# Substitutions in a minibinder against a teleost DUF4806 protein

The binder covered a helical stretch of its target, a DUF4806 domain-containing protein from Teleostei, along with neighbouring loops. This surface mixes exposed hydrophobic side chains with charged and polar ones. All structures and binding effects described here were predicted, not measured.

Target: MEVRRLGRSEPAFSPTHIKRLKSMEDFQREELLLNDRKAFDNLVLQLARIGGKDVKDCVHKVLDRLFSNFLMTQFNMKGKGKKDKMALETTCTYRAIQAAVMKWSKDATEEMIKKHASEHLKHAPTRKGGGGPTQ

Starting 88-residue minibinder: QNFFYSQLSAIAKNGSSAAAQQFLNFLLRIYKKMKKKGKGSKEDKKDDKELRRLVRAYRRAKGDIPKQVKVLKRIFRLVLRYLRRRLQ

Predicted complex (target, then binder):
Amino acid sequence: MEVRRLGRSEPAFSPTHIKRLKSMEDFQREELLLNDRKAFDNLVLQLARIGGKDVKDCVHKVLDRLFSNFLMTQFNMKGKGKKDKMALETTCTYRAIQAAVMKWSKDATEEMIKKHASEHLKHAPTRKGGGGPTQ
Amino acid sequence: QNFFYSQLSAIAKNGSSAAAQQFLNFLLRIYKKMKKKGKGSKEDKKDDKELRRLVRAYRRAKGDIPKQVKVLKRIFRLVLRYLRRRLQ
């Protein structure tokens, strides 16, 4: 691997910089790139550094770092209920979140992470930029 | 990839011409961006030719969304192969 190519392929930001996704198109582009194993593993390592007070807090902070509240409103975990909701659980992005939280905490289980992620997605409309609750 | 195939399955099930076109446009935008960084190798030129062929097949299948989705799956695999080559 040439040093020049490696240097140019690195992001303009530090390895700890995580680009926040604000639109479905941005998400789809990054999701496609996560088919590369090195990109996936790098994201897992970056996300694992976020942490939290407990597993719930960690899941919320990781989601907030990766997604705008608006983008979160376009997902639920399973894609059920509404035609326009995308399933988050089928994504490489979610698998990276799951791997990162489990790397950070040995007590974290897949079901705990799914529960907390689902709850955080559900409440996205009530947060700033999420479109607001029904008023 | 499970996410993208789920989208394509939904497009086929719902019969959405607009969603099929949006998916094609997304793939073409990614391909064009990666092509600017390409070296013009023999493999790259083969992919360009194959992509043009598949886009024509997509257009000929207008009105047959399931057939268009089959073509979109092939375009997706081509773009993914191209992307992997660029990232190495």

Each trial altered the parent sequence, meaning the best design so far. Target residues are labelled as such; all others are the binder's.

## 1. K39P

K39, in a loop, had no stable contact with the target. Swapping in proline left an equally good predicted binder, and the parent stayed. P39 also made no lasting contact, which probably explains the tolerance.

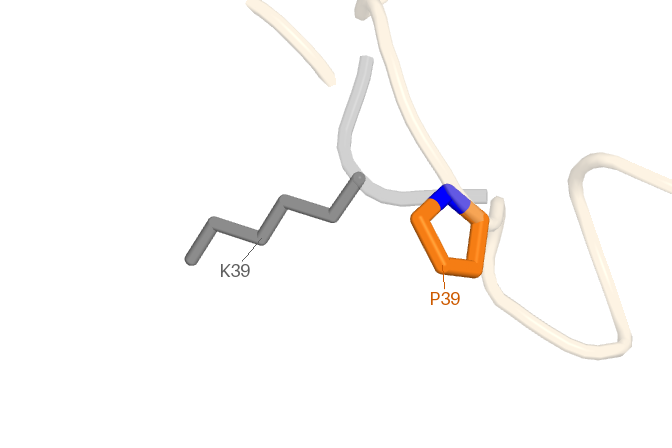
K39P, with no target residue close enough to draw; close-ups show old side chains gray, new ones orange and target residues blue. Throughout, dashed lines are the polar contacts of just the one model drawn; the description keeps to bonds found in a majority of the models.

## 2. F26V/L80I/L83N

F26 in helix 2 lay against target Q28 and R29. In helix 4, L80 met target N35, and L83 met target L32 and L33. For predicted binding, the combination was very harmful and was dropped. The variant could not be placed reliably, and no substitution could be blamed individually.

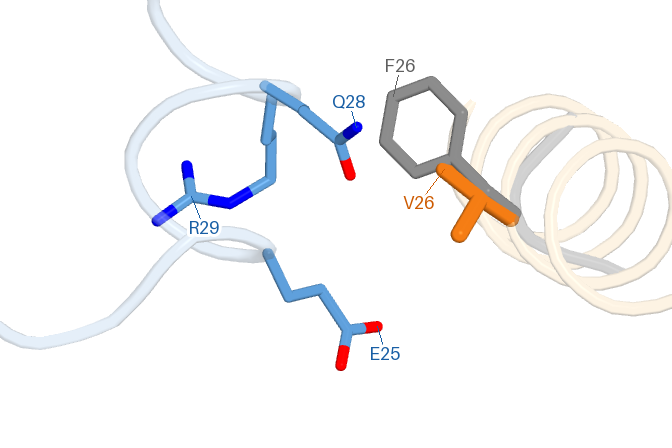
F26V beside target E25, Q28 and R29, overlaid on the parent's pose.

## 3. N2E/F26Y/I30V

N2 in helix 1 grazed target T90, F26 met target Q28 and R29, and I30 in helix 2 rested on target R29 and L32. Predicted affinity fell sharply, so the parent stayed. With the binding geometry uncertain, the added charge, added hydroxyl and shortened side chain all remained suspects.

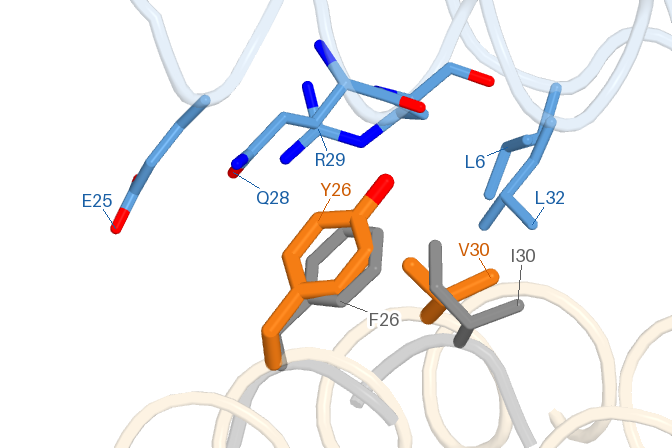
F26Y/I30V near target E25, Q28, R29 and L32.

## 4. F4H

F4 in helix 1 nestled against target Q28, E31 and L32. The variant showed a large predicted loss and was discarded. No dependable pose emerged. Histidine is smaller and more polar than phenylalanine, so it probably covered this partly hydrophobic patch poorly.

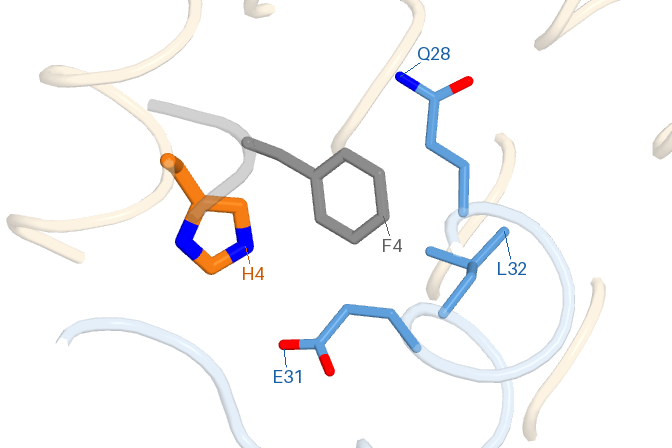
F4H beside target Q28, E31 and L32, overlaid on the parent's pose.

## 5. F26V/L83N

F26 contacted target Q28 and R29, while L83 covered target L32 and L33. With both substitutions in place, the binder underperformed the parent in prediction and was set aside. Its placement was again uncertain. Shedding hydrophobic surface on both helices may have been too costly in this background.

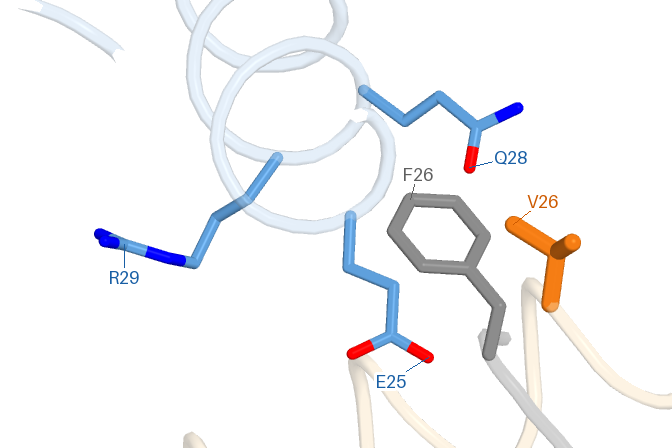
F26V near target E25, Q28 and R29.

## 6. A10R/R29D/L83N

A10 in helix 1 had no lasting partner, R29 in helix 2 formed a salt bridge with target E25, and L83 covered target L32 and L33. Against the parent, the variant won on predicted affinity and replaced it.

R10 hydrogen-bonded to the backbone of target G79 and K85, D29 formed a salt bridge with target R29, and N83 only brushed target L33. The new polar contacts plausibly outweighed the lost leucine packing, though no substitution was isolated.

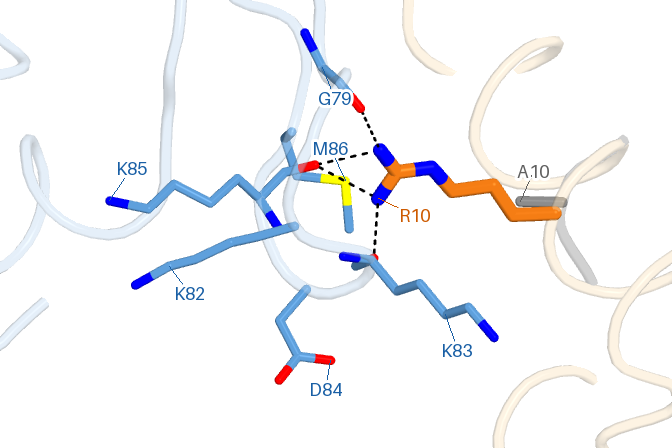
A10R beside the target loop containing G79, D84, K85 and M86.

## 7. I30R

I30 rested on target R29 and L32. Swapping in arginine gave a stronger predicted binder, which became the parent.

R30 kept both contacts, but brought like charges together near target R29, and the D29 salt bridge disappeared. Arginine's long hydrocarbon stem may have suited the patch, although the contacts did not clearly explain the gain.

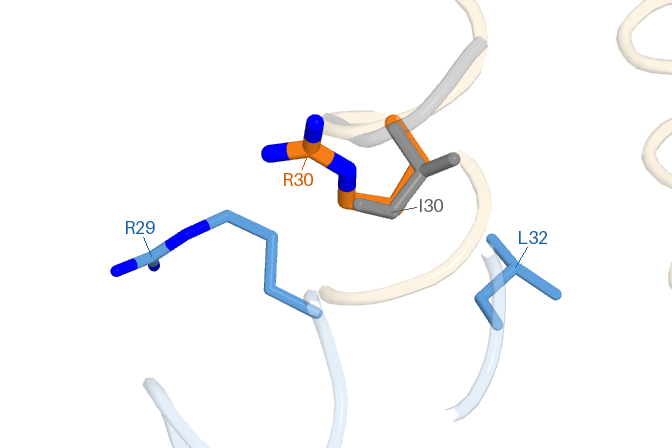
I30R beside target R29 and L32.

## 8. K33Q/K37L

Neither helix 2 lysine held a steady contact in this parent. For predicted binding, the pair of substitutions was beneficial and was carried forward. Neither new residue engaged the target, so any effect was presumably indirect, perhaps through reduced positive charge or a steadier helix.

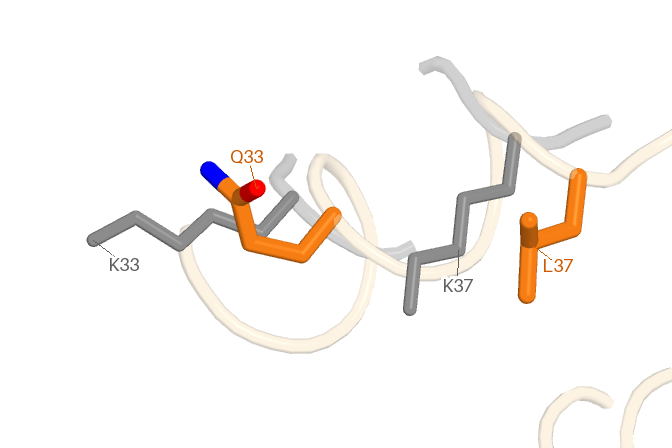
K33Q/K37L, with no target residue close enough to draw.

## 9. S6Q/F26V

S6 in helix 1 skimmed target T90, and F26 now lay against target Q28, R29 and L32. Predicted affinity rose, and the variant became the parent.

The binder shifted. Q6 hydrogen-bonded to the backbone of target K85 and A87 and leaned on target M86, while V26 retained target Q28 and R29. F3 gained target M24 and F75 but lost its backbone hydrogen bond to target T90; R10 lost its bond to target K85. Glutamine's reach probably helped anchor the loop. F26V had earlier appeared in losing variants, so its value may depend on context.

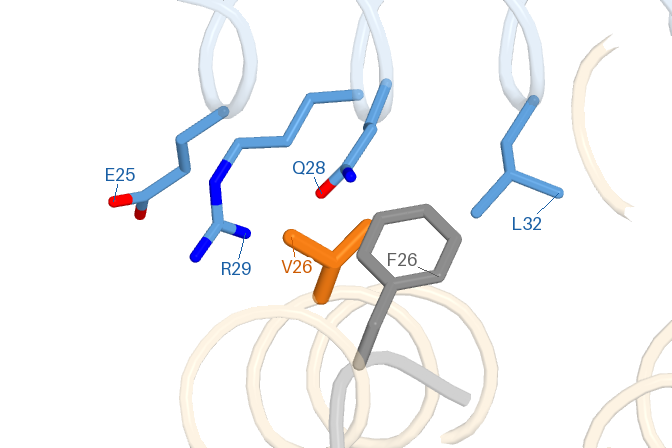
F26V near target E25, Q28, R29 and L32.

## 10. R30V/L80I/L87N

In the shifted pose, R30 lay across target L32 and L33. L80 grazed target L32 and N35, and L87 in helix 4 met target D36. The variant showed a large predicted loss and was dropped.

I80 and N87 kept their predecessors' contacts, but V30 reached only target L32. Q7 lost its packing against target M24 and its hydrogen bond to target Q28, suggesting a disturbance that spread to helix 1.

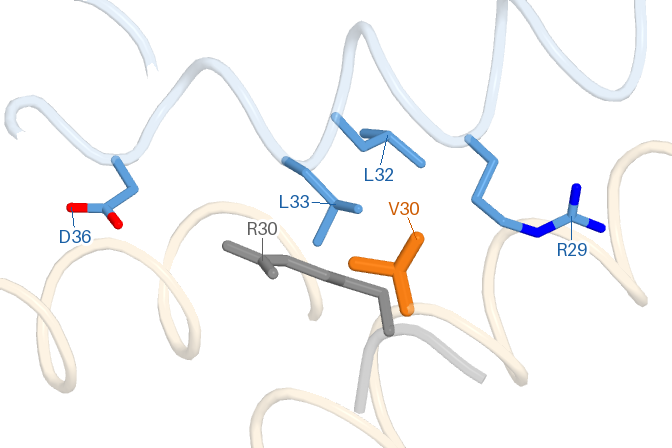
R30V near target R29, L32, L33 and D36.

## 11. L80I/L87N

L80 lightly touched target L32 and N35, and L87 met target D36. With these substitutions alone, the binder roughly matched the parent in prediction, and the parent stayed. Both new residues made only glancing contacts. This pointed to R30V as the main cause of the preceding loss.

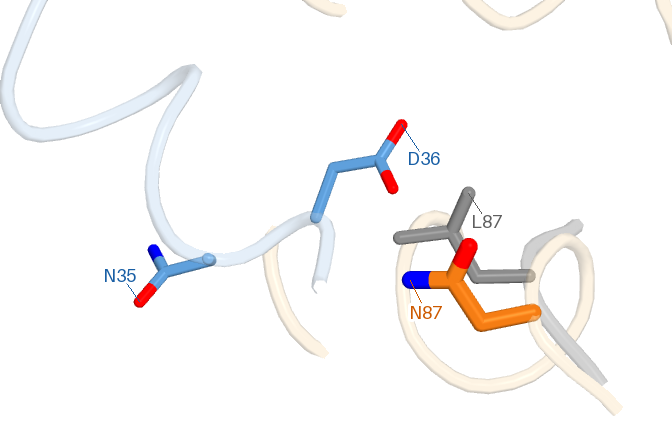
L87N beside target N35 and D36.

## 12. K13R/R30V

K13 in helix 1 brushed target D84, and R30 spanned target L32 and L33. Against the parent, the variant lost on predicted affinity and was not kept.

R13 formed a salt bridge with target D84, but V30 met target R29 and L32 while missing target L33. Q7 again lost target M24 and its hydrogen bond. The new bridge apparently could not offset valine's short reach.

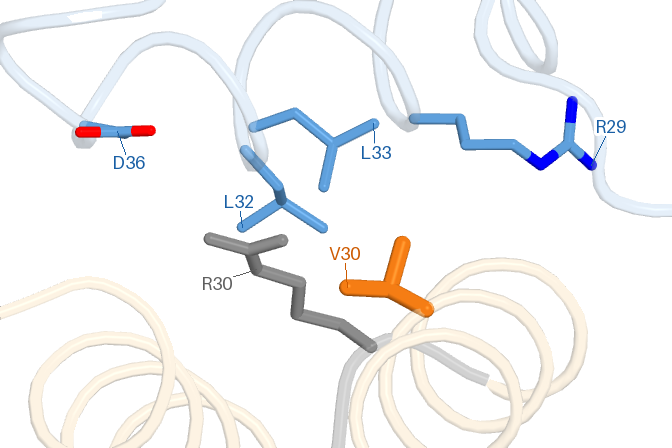
R30V with target R29, L32, L33 and D36.

## 13. R30V/K32E

R30 covered target L32 and L33, whereas K32 in helix 2 had no stable partner. Swapping in both substitutions gave a much weaker predicted binder, so the parent stayed. V30 again missed target L33, the likely recurring problem. E32 made no lasting contact, leaving its contribution unclear.

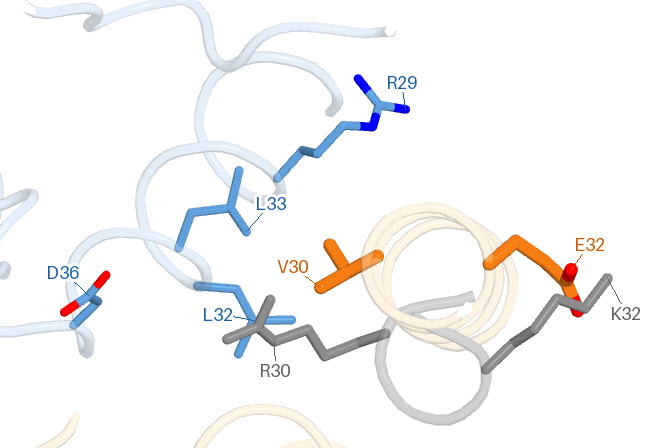
R30V/K32E, with target R29, L32, L33 and D36.

## 14. S16D/V71I

Neither S16, in a loop, nor V71, in helix 4, engaged the target. For predicted binding, the substitutions were essentially inconsequential and were not adopted. Both new residues also stayed out of the interface, probably explaining the tie.

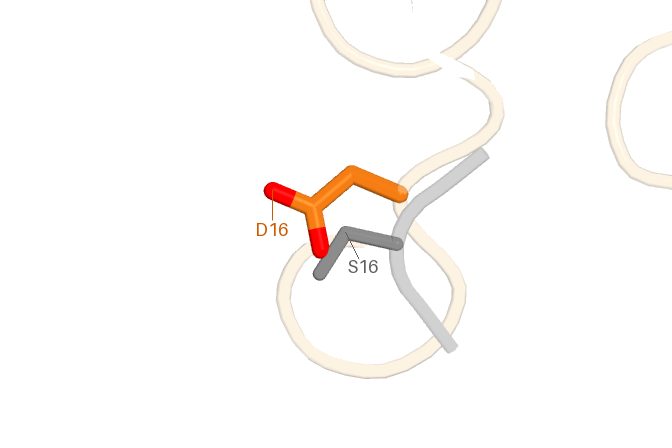
S16D, with no target residue close enough to draw.

## 15. F4V/Q6W

F4 lay against target Q28, E31 and L32, while Q6 met target M86 and bonded to the backbone of target K85 and A87. Predicted affinity dropped steeply, and the parent stayed. No trustworthy pose was obtained. Valine offers less surface and tryptophan lacks glutamine's amide, so either could have loosened helix 1.

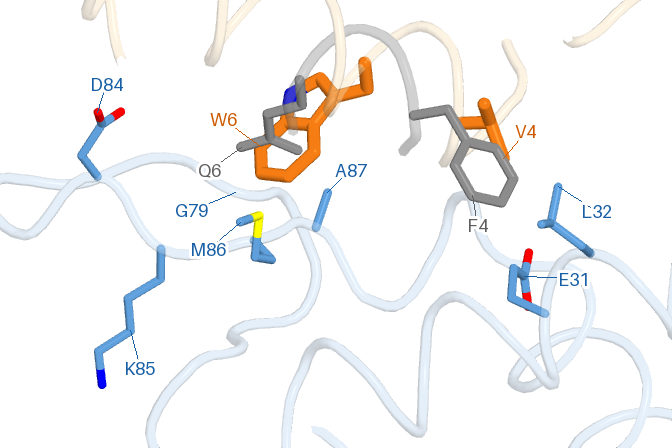
F4V/Q6W near target E31, L32, K85, M86 and A87.

## 16. L27S/R30D

L27 in helix 2 grazed target L32, and R30 covered target L32 and L33. The variant showed a large predicted loss and was discarded.

S27 lost contact, D30 reached only target L32, and Q7 lost its hold on target M24 and Q28, although R10 gained a salt bridge with target D84. Short polar side chains probably suited the exposed leucines poorly.

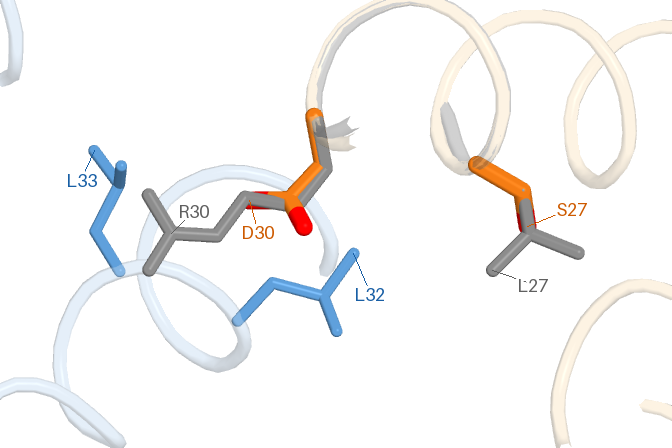
L27S/R30D beside target L32 and L33, with the parent overlaid on the new pose.

## The resulting design

The best design came from trial 9 and carried S6Q/A10R/F26V/R29D/I30R/K33Q/K37L/L83N. It was predicted to bind far better than the starting design, with a confidently modelled interface.

Final sequence: QNFFYQQLSRIAKNGSSAAAQQFLNVLLDRYKQMKKLGKGSKEDKKDDKELRRLVRAYRRAKGDIPKQVKVLKRIFRLVLRYNRRRLQ

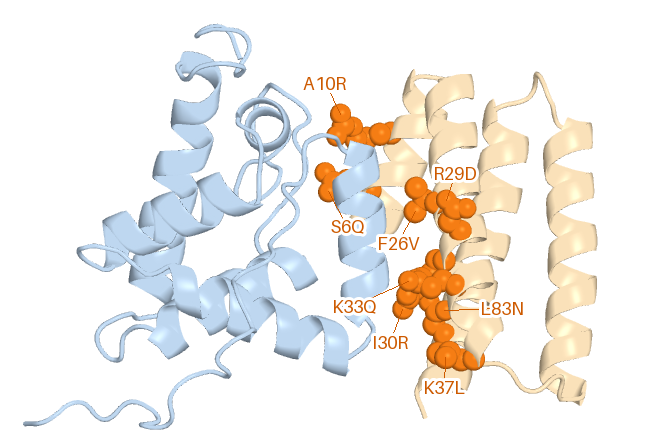
The final complex, with the target pale blue, the binder pale orange and side chains that differ from the start as orange spheres.

## What this target wants

On helix 1, the predictions favored large hydrophobic rings: F4 against target Q28, E31 and L32, and F3, never varied, against target M24, F27, F75 and M86. Long polar side chains accompanied them, with Q6 bonding to the loop backbone, Q7 to target Q28, and R10 resting on target M86.

On helix 2, they favored arginine at position 30, long enough to span target L32 and L33. The best design also placed a compact valine at 26 and an acid at 29, salt-bridged to target R29, though neither was tested alone.

The predictions argued against replacing F4 with smaller residues or shortening R30, even alongside a new salt bridge elsewhere. The substitutions tried in the binder's loops, and L80I/L87N at the interface edge, made little predicted difference.